User: Which surface does this minibinder cover on the interleukin-4 inducing immunoglobulin-binding domain-containing protein of Schistosoma haematobium?

Target: MSANSMFLIALLSYTLINHLVSCKYYVRLHNGTNGASTEVNKSVGSLSPPWIPGSVCVPLIHDSKGQPPYWRLYEDVNYSGKDTAIGHGACIDDFMKSGLRRISSIQKCVYKKNETV

Starting binder: GKEEKKYYLQVFNKNGRIIFFLELEITREEALEIFRKEFEFYTGEPLPKDFSEDFNFPSKKLEKKGYTFEIGEKPLFLQQ

The predicted pose of the binder on its target:
Amino acid sequence: MSANSMFLIALLSYTLINHLVSCKYYVRLHNGTNGASTEVNKSVGSLSPPWIPGSVCVPLIHDSKGQPPYWRLYEDVNYSGKDTAIGHGACIDDFMKSGLRRISSIQKCVYKKNETV
Amino acid sequence: GKEEKKYYLQVFNKNGRIIFFLELEITREEALEIFRKEFEFYTGEPLPKDFSEDFNFPSKKLEKKGYTFEIGEKPLFLQQ
Repeated sequence: MSANSMFLIALLSYTLINHLVSCKYYVRLHNGTNGASTEVNKSVGSLSPPWIPGSVCVPLIHDSKGQPPYWRLYEDVNYSGKDTAIGHGACIDDFMKSGLRRISSIQKCVYKKNETV
Repeated sequence: GKEEKKYYLQVFNKNGRIIFFLELEITREEALEIFRKEFEFYTGEPLPKDFSEDFNFPSKKLEKKGYTFEIGEKPLFLQQ
């Protein structure tokens, strides 16, 4: 087997592994009504510059296994300051209703099972 | 009330899985309006008129067509 074939196989394996570990769960931040969007699929401790979207959505994944995550959006870096949360199937259609002036960090969160009042 | 508070809304399907979650800093009236819209979306029926009249507890639940709808001020099962 040639070195080029081994290299290509390794690259294909690497890309397949990365594709398989790509989260299908994300929060999408929209720039205005029809502007560009950015998808965040993991916790981000610092958004530089801070993001000020028009709207924020988490898509409904109909065929997901297990419980999808929710997302906590923070005004300050490192999951600090004023925050709000958005989860599977929801949109903040006007970011000003979030109570935040900006997003500087985003935390991927899990629901606690069986925690009650 | 006209005071803005941190409200949450959530919907569970018949298997107990959360299919909608939202936390906002809004008035009680705004939170109830979002709740009404989600209830009508999932059930196809209007929210009962008396639902908002006794909402004085930390949370309130409504079950319809296999869904469980919850609105409140403190989402007690969520974690940071």

Expert: The binder's second strand pairs with the target around Ala85 to His88, with loops meeting the target alongside. All structures and binding outcomes here are computer predictions, not measurements.

User: Binder Phe21 lies against target Tyr70, Ala85 to Gly87 and Tyr111. What does Phe21→Arg do?

Expert: It is predicted to destabilize the complex severely. No reliable pose emerges, probably because a charged side chain suits this aromatic patch poorly.

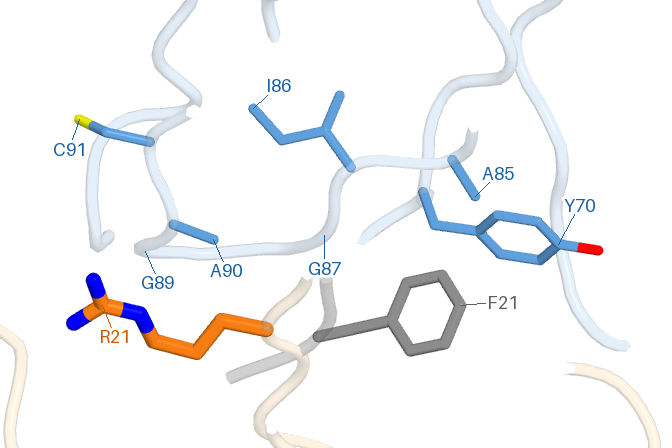
Phe21→Arg near target Tyr70 and Ile86, with the old side chain gray, the new orange and target residues blue. These views use one predicted model apiece and draw its polar contacts as dashes; the description keeps to bonds found in a majority of the models.

User: And Phe21→Glu/Leu24→Glu/Leu76→Phe? Binder Leu24 touches target Ile92, while Leu76 has no regular partner.

Expert: The calculation strongly disfavors this candidate. Its placement is uncertain; two charges replacing hydrophobic contacts may be responsible.

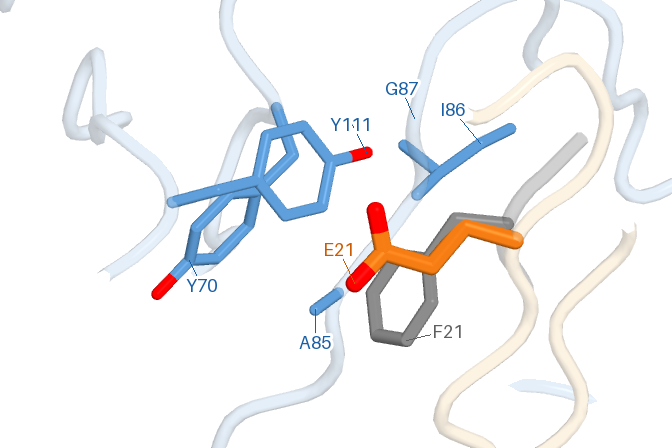
Phe21→Glu, overlaid on the earlier pose, near target Tyr70 and Tyr111.

User: What about Phe20→Tyr/Leu78→Glu? Phe20 rests on target Gly89 and Ala90, and Leu78 on target Tyr70.

Expert: The pair is predicted to stabilize the complex and becomes the incumbent. Tyr20 keeps target Ala90 and a backbone hydrogen bond to His88, while Glu78 only grazes the target. These contacts don't explain the gain.

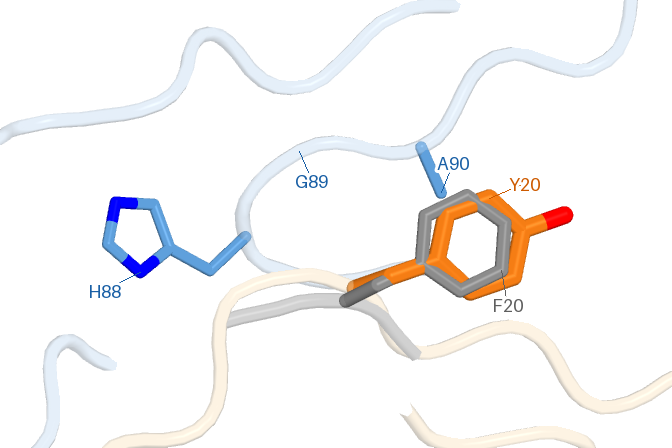
Phe20→Tyr beside target His88, Gly89 and Ala90.

User: Arg17→Tyr/Leu22→Met/Leu24→Met? Arg17 hydrogen-bonds to the target backbone at Ser64 and Gly66, and both leucines touch target Ile92.

Expert: A large destabilization is predicted, with no dependable pose. Flexible methionines may fit less snugly, but the swaps can't be separated.

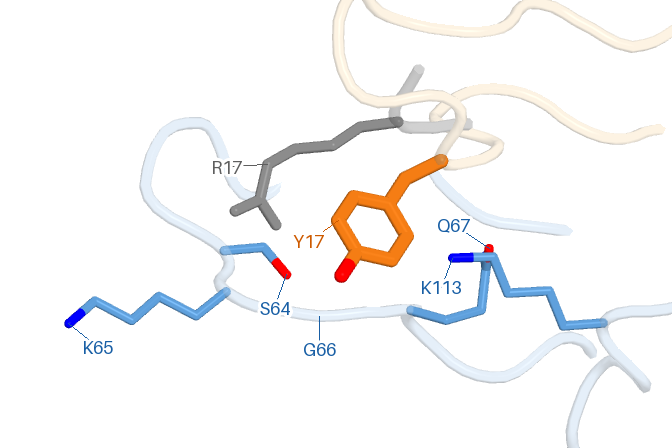
Arg17→Tyr near target Ser64 to Gln67.

User: Does Gln80→Arg matter? That terminal residue just brushes target Gln107.

Expert: It is heavily disfavored by the calculation. The binder has no convincing placement, which so faint a contact doesn't explain.

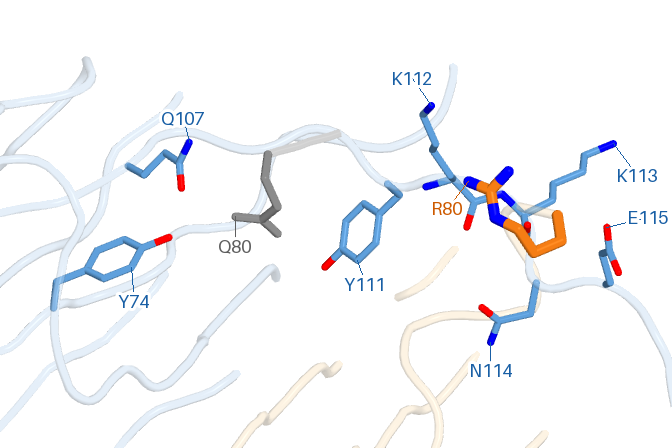
Gln80→Arg, overlaid on the earlier pose, near target Gln107 and Lys112.

User: How does Ile18→Asn fare? Ile18 nestles against target Gln67 and Tyr111, its backbone bonding to Gln67 and His88.

Expert: The swap is predicted to destabilize the complex greatly. The binder moves and Asn18 only skims those residues, suggesting this loop position needs nonpolar bulk.

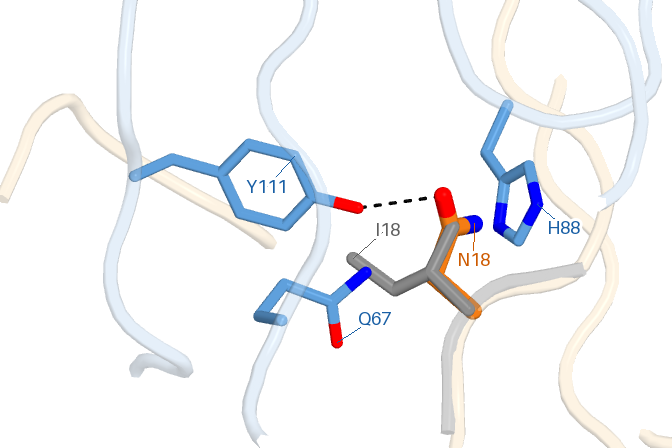
Ile18→Asn among target Gln67, His88 and Tyr111.

User: Consider Lys6→Gly/Phe21→Glu/Leu22→Phe. Lys6 forms a salt bridge with target Asp83, Phe21 covers the aromatic patch, and Leu22 meets target Ile86 and Ile92.

Expert: The calculation disfavors it by a wide margin and settles on no trustworthy pose. Charge at position 21 is again a suspect, though the other swaps could contribute.

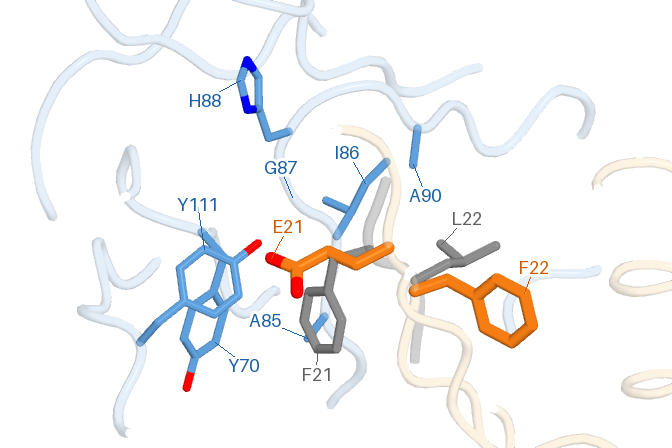
Phe21→Glu/Leu22→Phe, overlaid on the earlier pose, near target Tyr70, Ile86 and Ala90.

User: What about Arg17→Ile, at the residue bonding to target Ser64 and Gly66?

Expert: This is favored by the calculation and becomes the incumbent. Ile17 sits against target Gly66, and binder Phe21 regains target Ile86. A compact hydrophobic group may seat this loop better than flexible arginine.

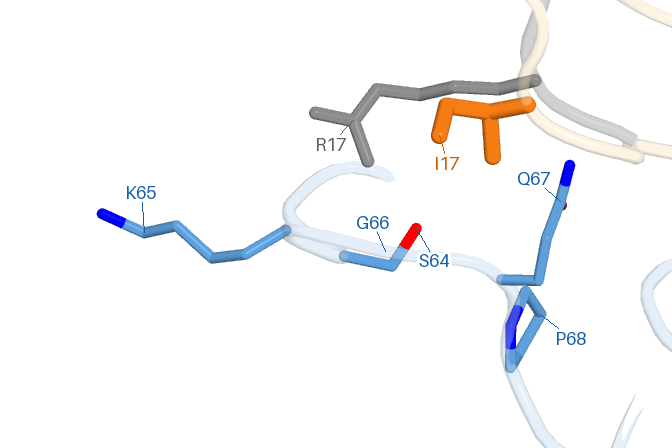
Arg17→Ile beside target Ser64 to Pro68.

User: And Asn56→Pro, in a loop with no lasting target contact?

Expert: Predicted stability is essentially unchanged, so the incumbent stays. Proline also lies clear of the target, which probably explains it.

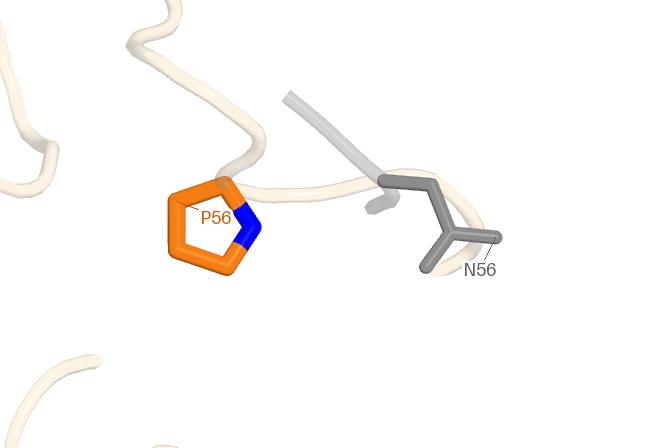
Asn56→Pro, with the old binder overlaid on the new pose and no target residue nearby.

User: Ile17→Val/Leu76→Gln/Phe77→Met? Ile17 touches target Gly66, Leu76 grazes target Lys112, and Phe77 leans on target Tyr111.

Expert: Together they are predicted to destabilize the complex. The binder repositions, Val17 makes only glancing contact, and positions 76 and 77 disengage. Lost hydrophobic contact is a plausible cause.

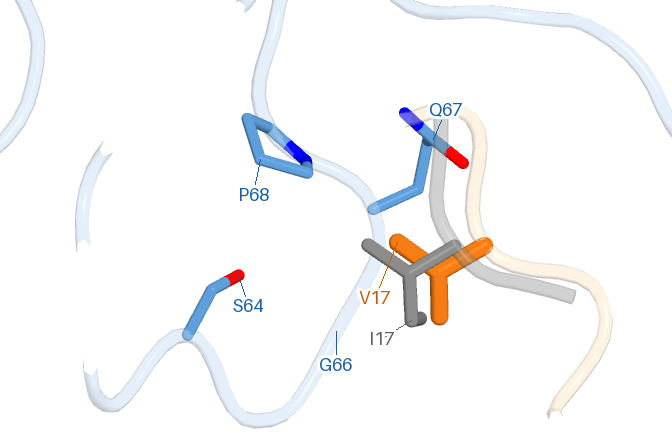
Ile17→Val near target Gly66, Gln67 and Pro68.

User: Take Ile17→Arg/Leu76→Val, again at the residues beside target Gly66 and Lys112.

Expert: The calculation strongly disfavors the pair. Arg17 bonds to target Lys65's backbone, but Val76 has no partner and binder Ile19 loses target Leu60. This fits the earlier preference for isoleucine, though Val76 may share the blame.

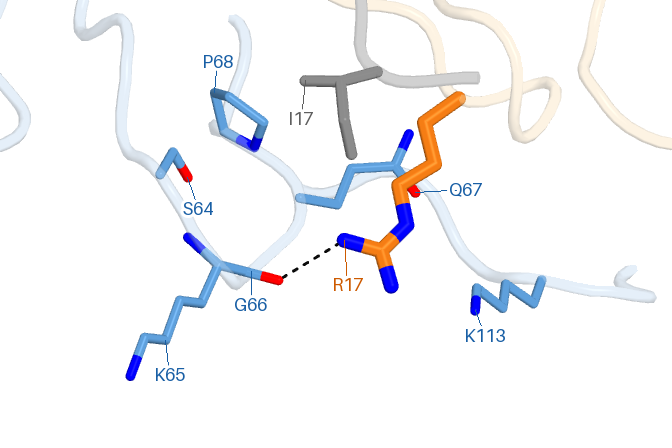
Ile17→Arg near target Ser64, Lys65 and Gly66.

User: What of Glu78→Asp? In the incumbent, Glu78 hydrogen-bonds to target Tyr70 and forms a salt bridge with target Arg72.

Expert: The calculation is indifferent, and Glu78 stays. The shorter aspartate instead touches target Lys112, bonding backbone to backbone, so one set of contacts may offset the other.

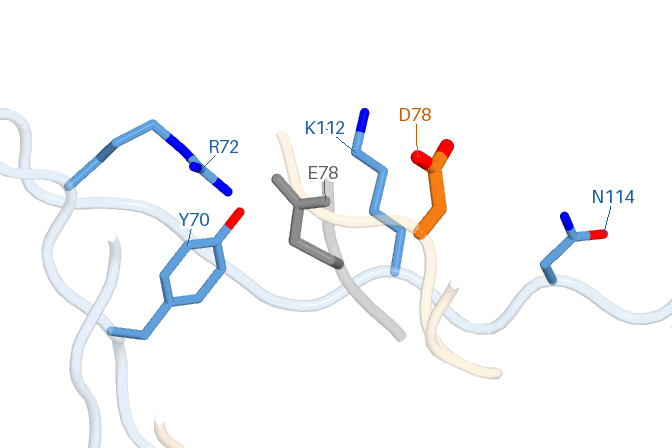
Glu78→Asp near target Tyr70, Arg72 and Lys112.

User: Tyr20→Phe/Glu23→Arg? Tyr20 touches target Ala90; Glu23 pairs with target Arg72 but sits near Asp83.

Expert: This candidate is predicted to destabilize the complex. Phe20 adds target Gly89, while Arg23 bridges to target Asp83 and faces Arg72's like charge. That exchange may be unfavorable, but losing tyrosine could matter too.

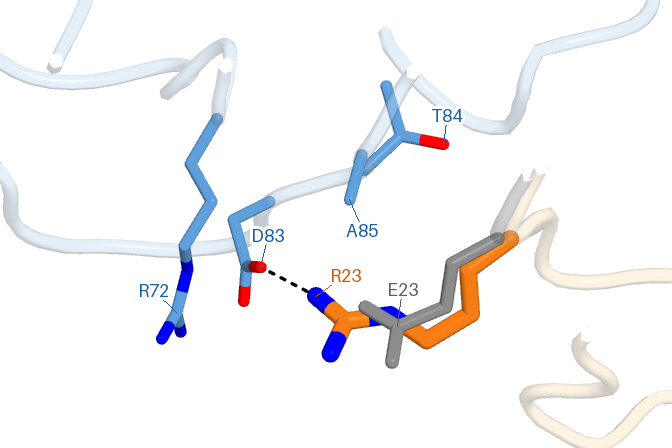
Glu23→Arg between target Arg72 and Asp83.

User: How about Glu4→Lys/Glu25→Pro/Glu70→Arg? Of these, only Glu25 consistently touches the target, at Lys82.

Expert: The trio is favored by the calculation and becomes the incumbent. Pro25 rests against target Ser98, while binder Lys4 and Arg70 remain off the interface. Proline may stiffen the strand, or the more positive overall charge may help.

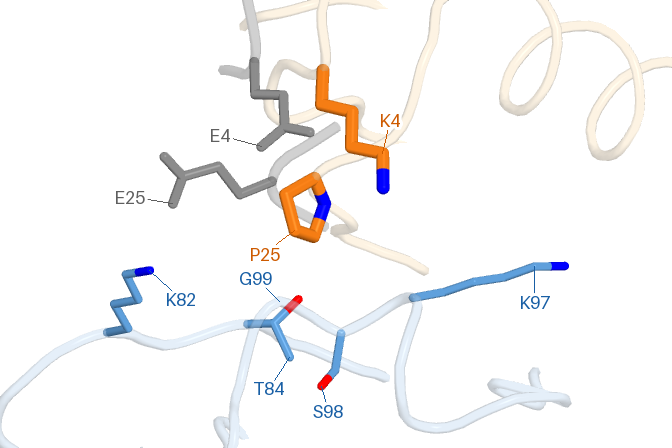
Glu25→Pro/Glu4→Lys, with target Lys82, Thr84 and Ser98.

User: And Gln10→Leu/Leu62→Phe, two strand positions without regular target partners?

Expert: The predicted effect is neutral, and neither is kept. The new side chains also stay away from the target, probably leaving the interface alone.

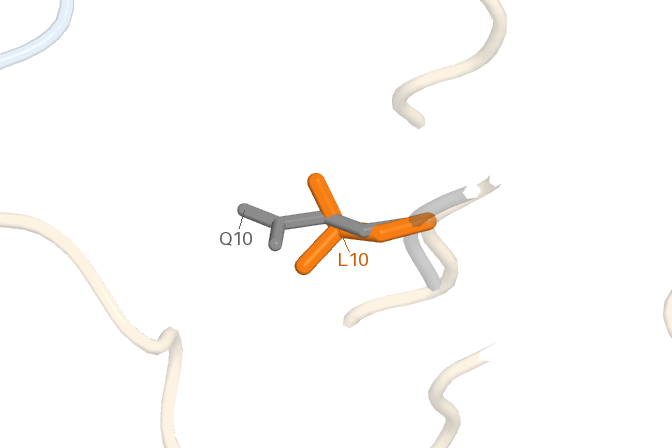
Gln10→Leu, with no target residue close enough to draw.

User: Gly16→Trp/Phe21→Trp? Gly16 brushes target Gln67, and Phe21 spans target Tyr70, Ala85 to Gly87 and Tyr111.

Expert: The calculation disfavors them. Trp16's backbone bonds to target Gln67, and Trp21 keeps most contacts but loses target Ala85. The larger ring may fit less well, though Trp16 could also be responsible.

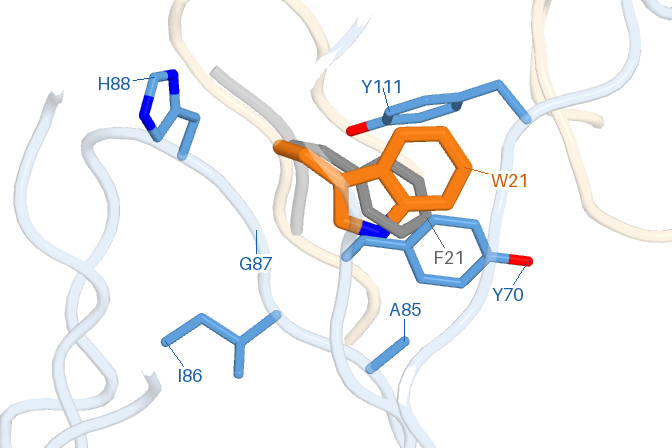
Phe21→Trp near target Tyr70, Ala85 and Tyr111.

User: Which design comes out best, and what does this target want?

Expert: The incumbent carrying Glu4→Lys/Arg17→Ile/Phe20→Tyr/Glu25→Pro/Glu70→Arg/Leu78→Glu is predicted to stabilize the complex far more than the starting binder, with a confidently modelled interface.

Its sequence: GKEKKKYYLQVFNKNGIIIYFLELPITREEALEIFRKEFEFYTGEPLPKDFSEDFNFPSKKLEKKGYTFRIGEKPLFEQQ

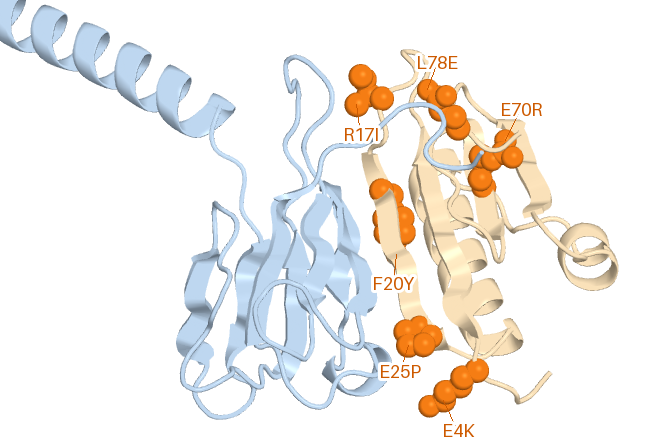
The final complex, target pale blue and binder pale orange, with side chains changed from the start as orange spheres.

The predictions favor a binder strand paired with the target backbone at Ala85, Gly87 and His88. They favor Phe21 between target Tyr70 and Tyr111, Ile18 against target Gln67 and Tyr111, and isoleucine over arginine at binder position 17.

Tested only in combinations, the other supporting binder residues are less certain: Tyr20 over target Ala90, leucines 22 and 24 on target Ile86 and Ile92, Pro25 by target Ser98, and Phe77 on target Tyr111. Binder Glu23 and Lys6 supply opposite charges for target Arg72 and Asp83.

The calculation argues against charge at binder position 21, asparagine at 18 and arginine at 80 and, more tentatively, against enlarging Phe21 or reversing Glu23's charge.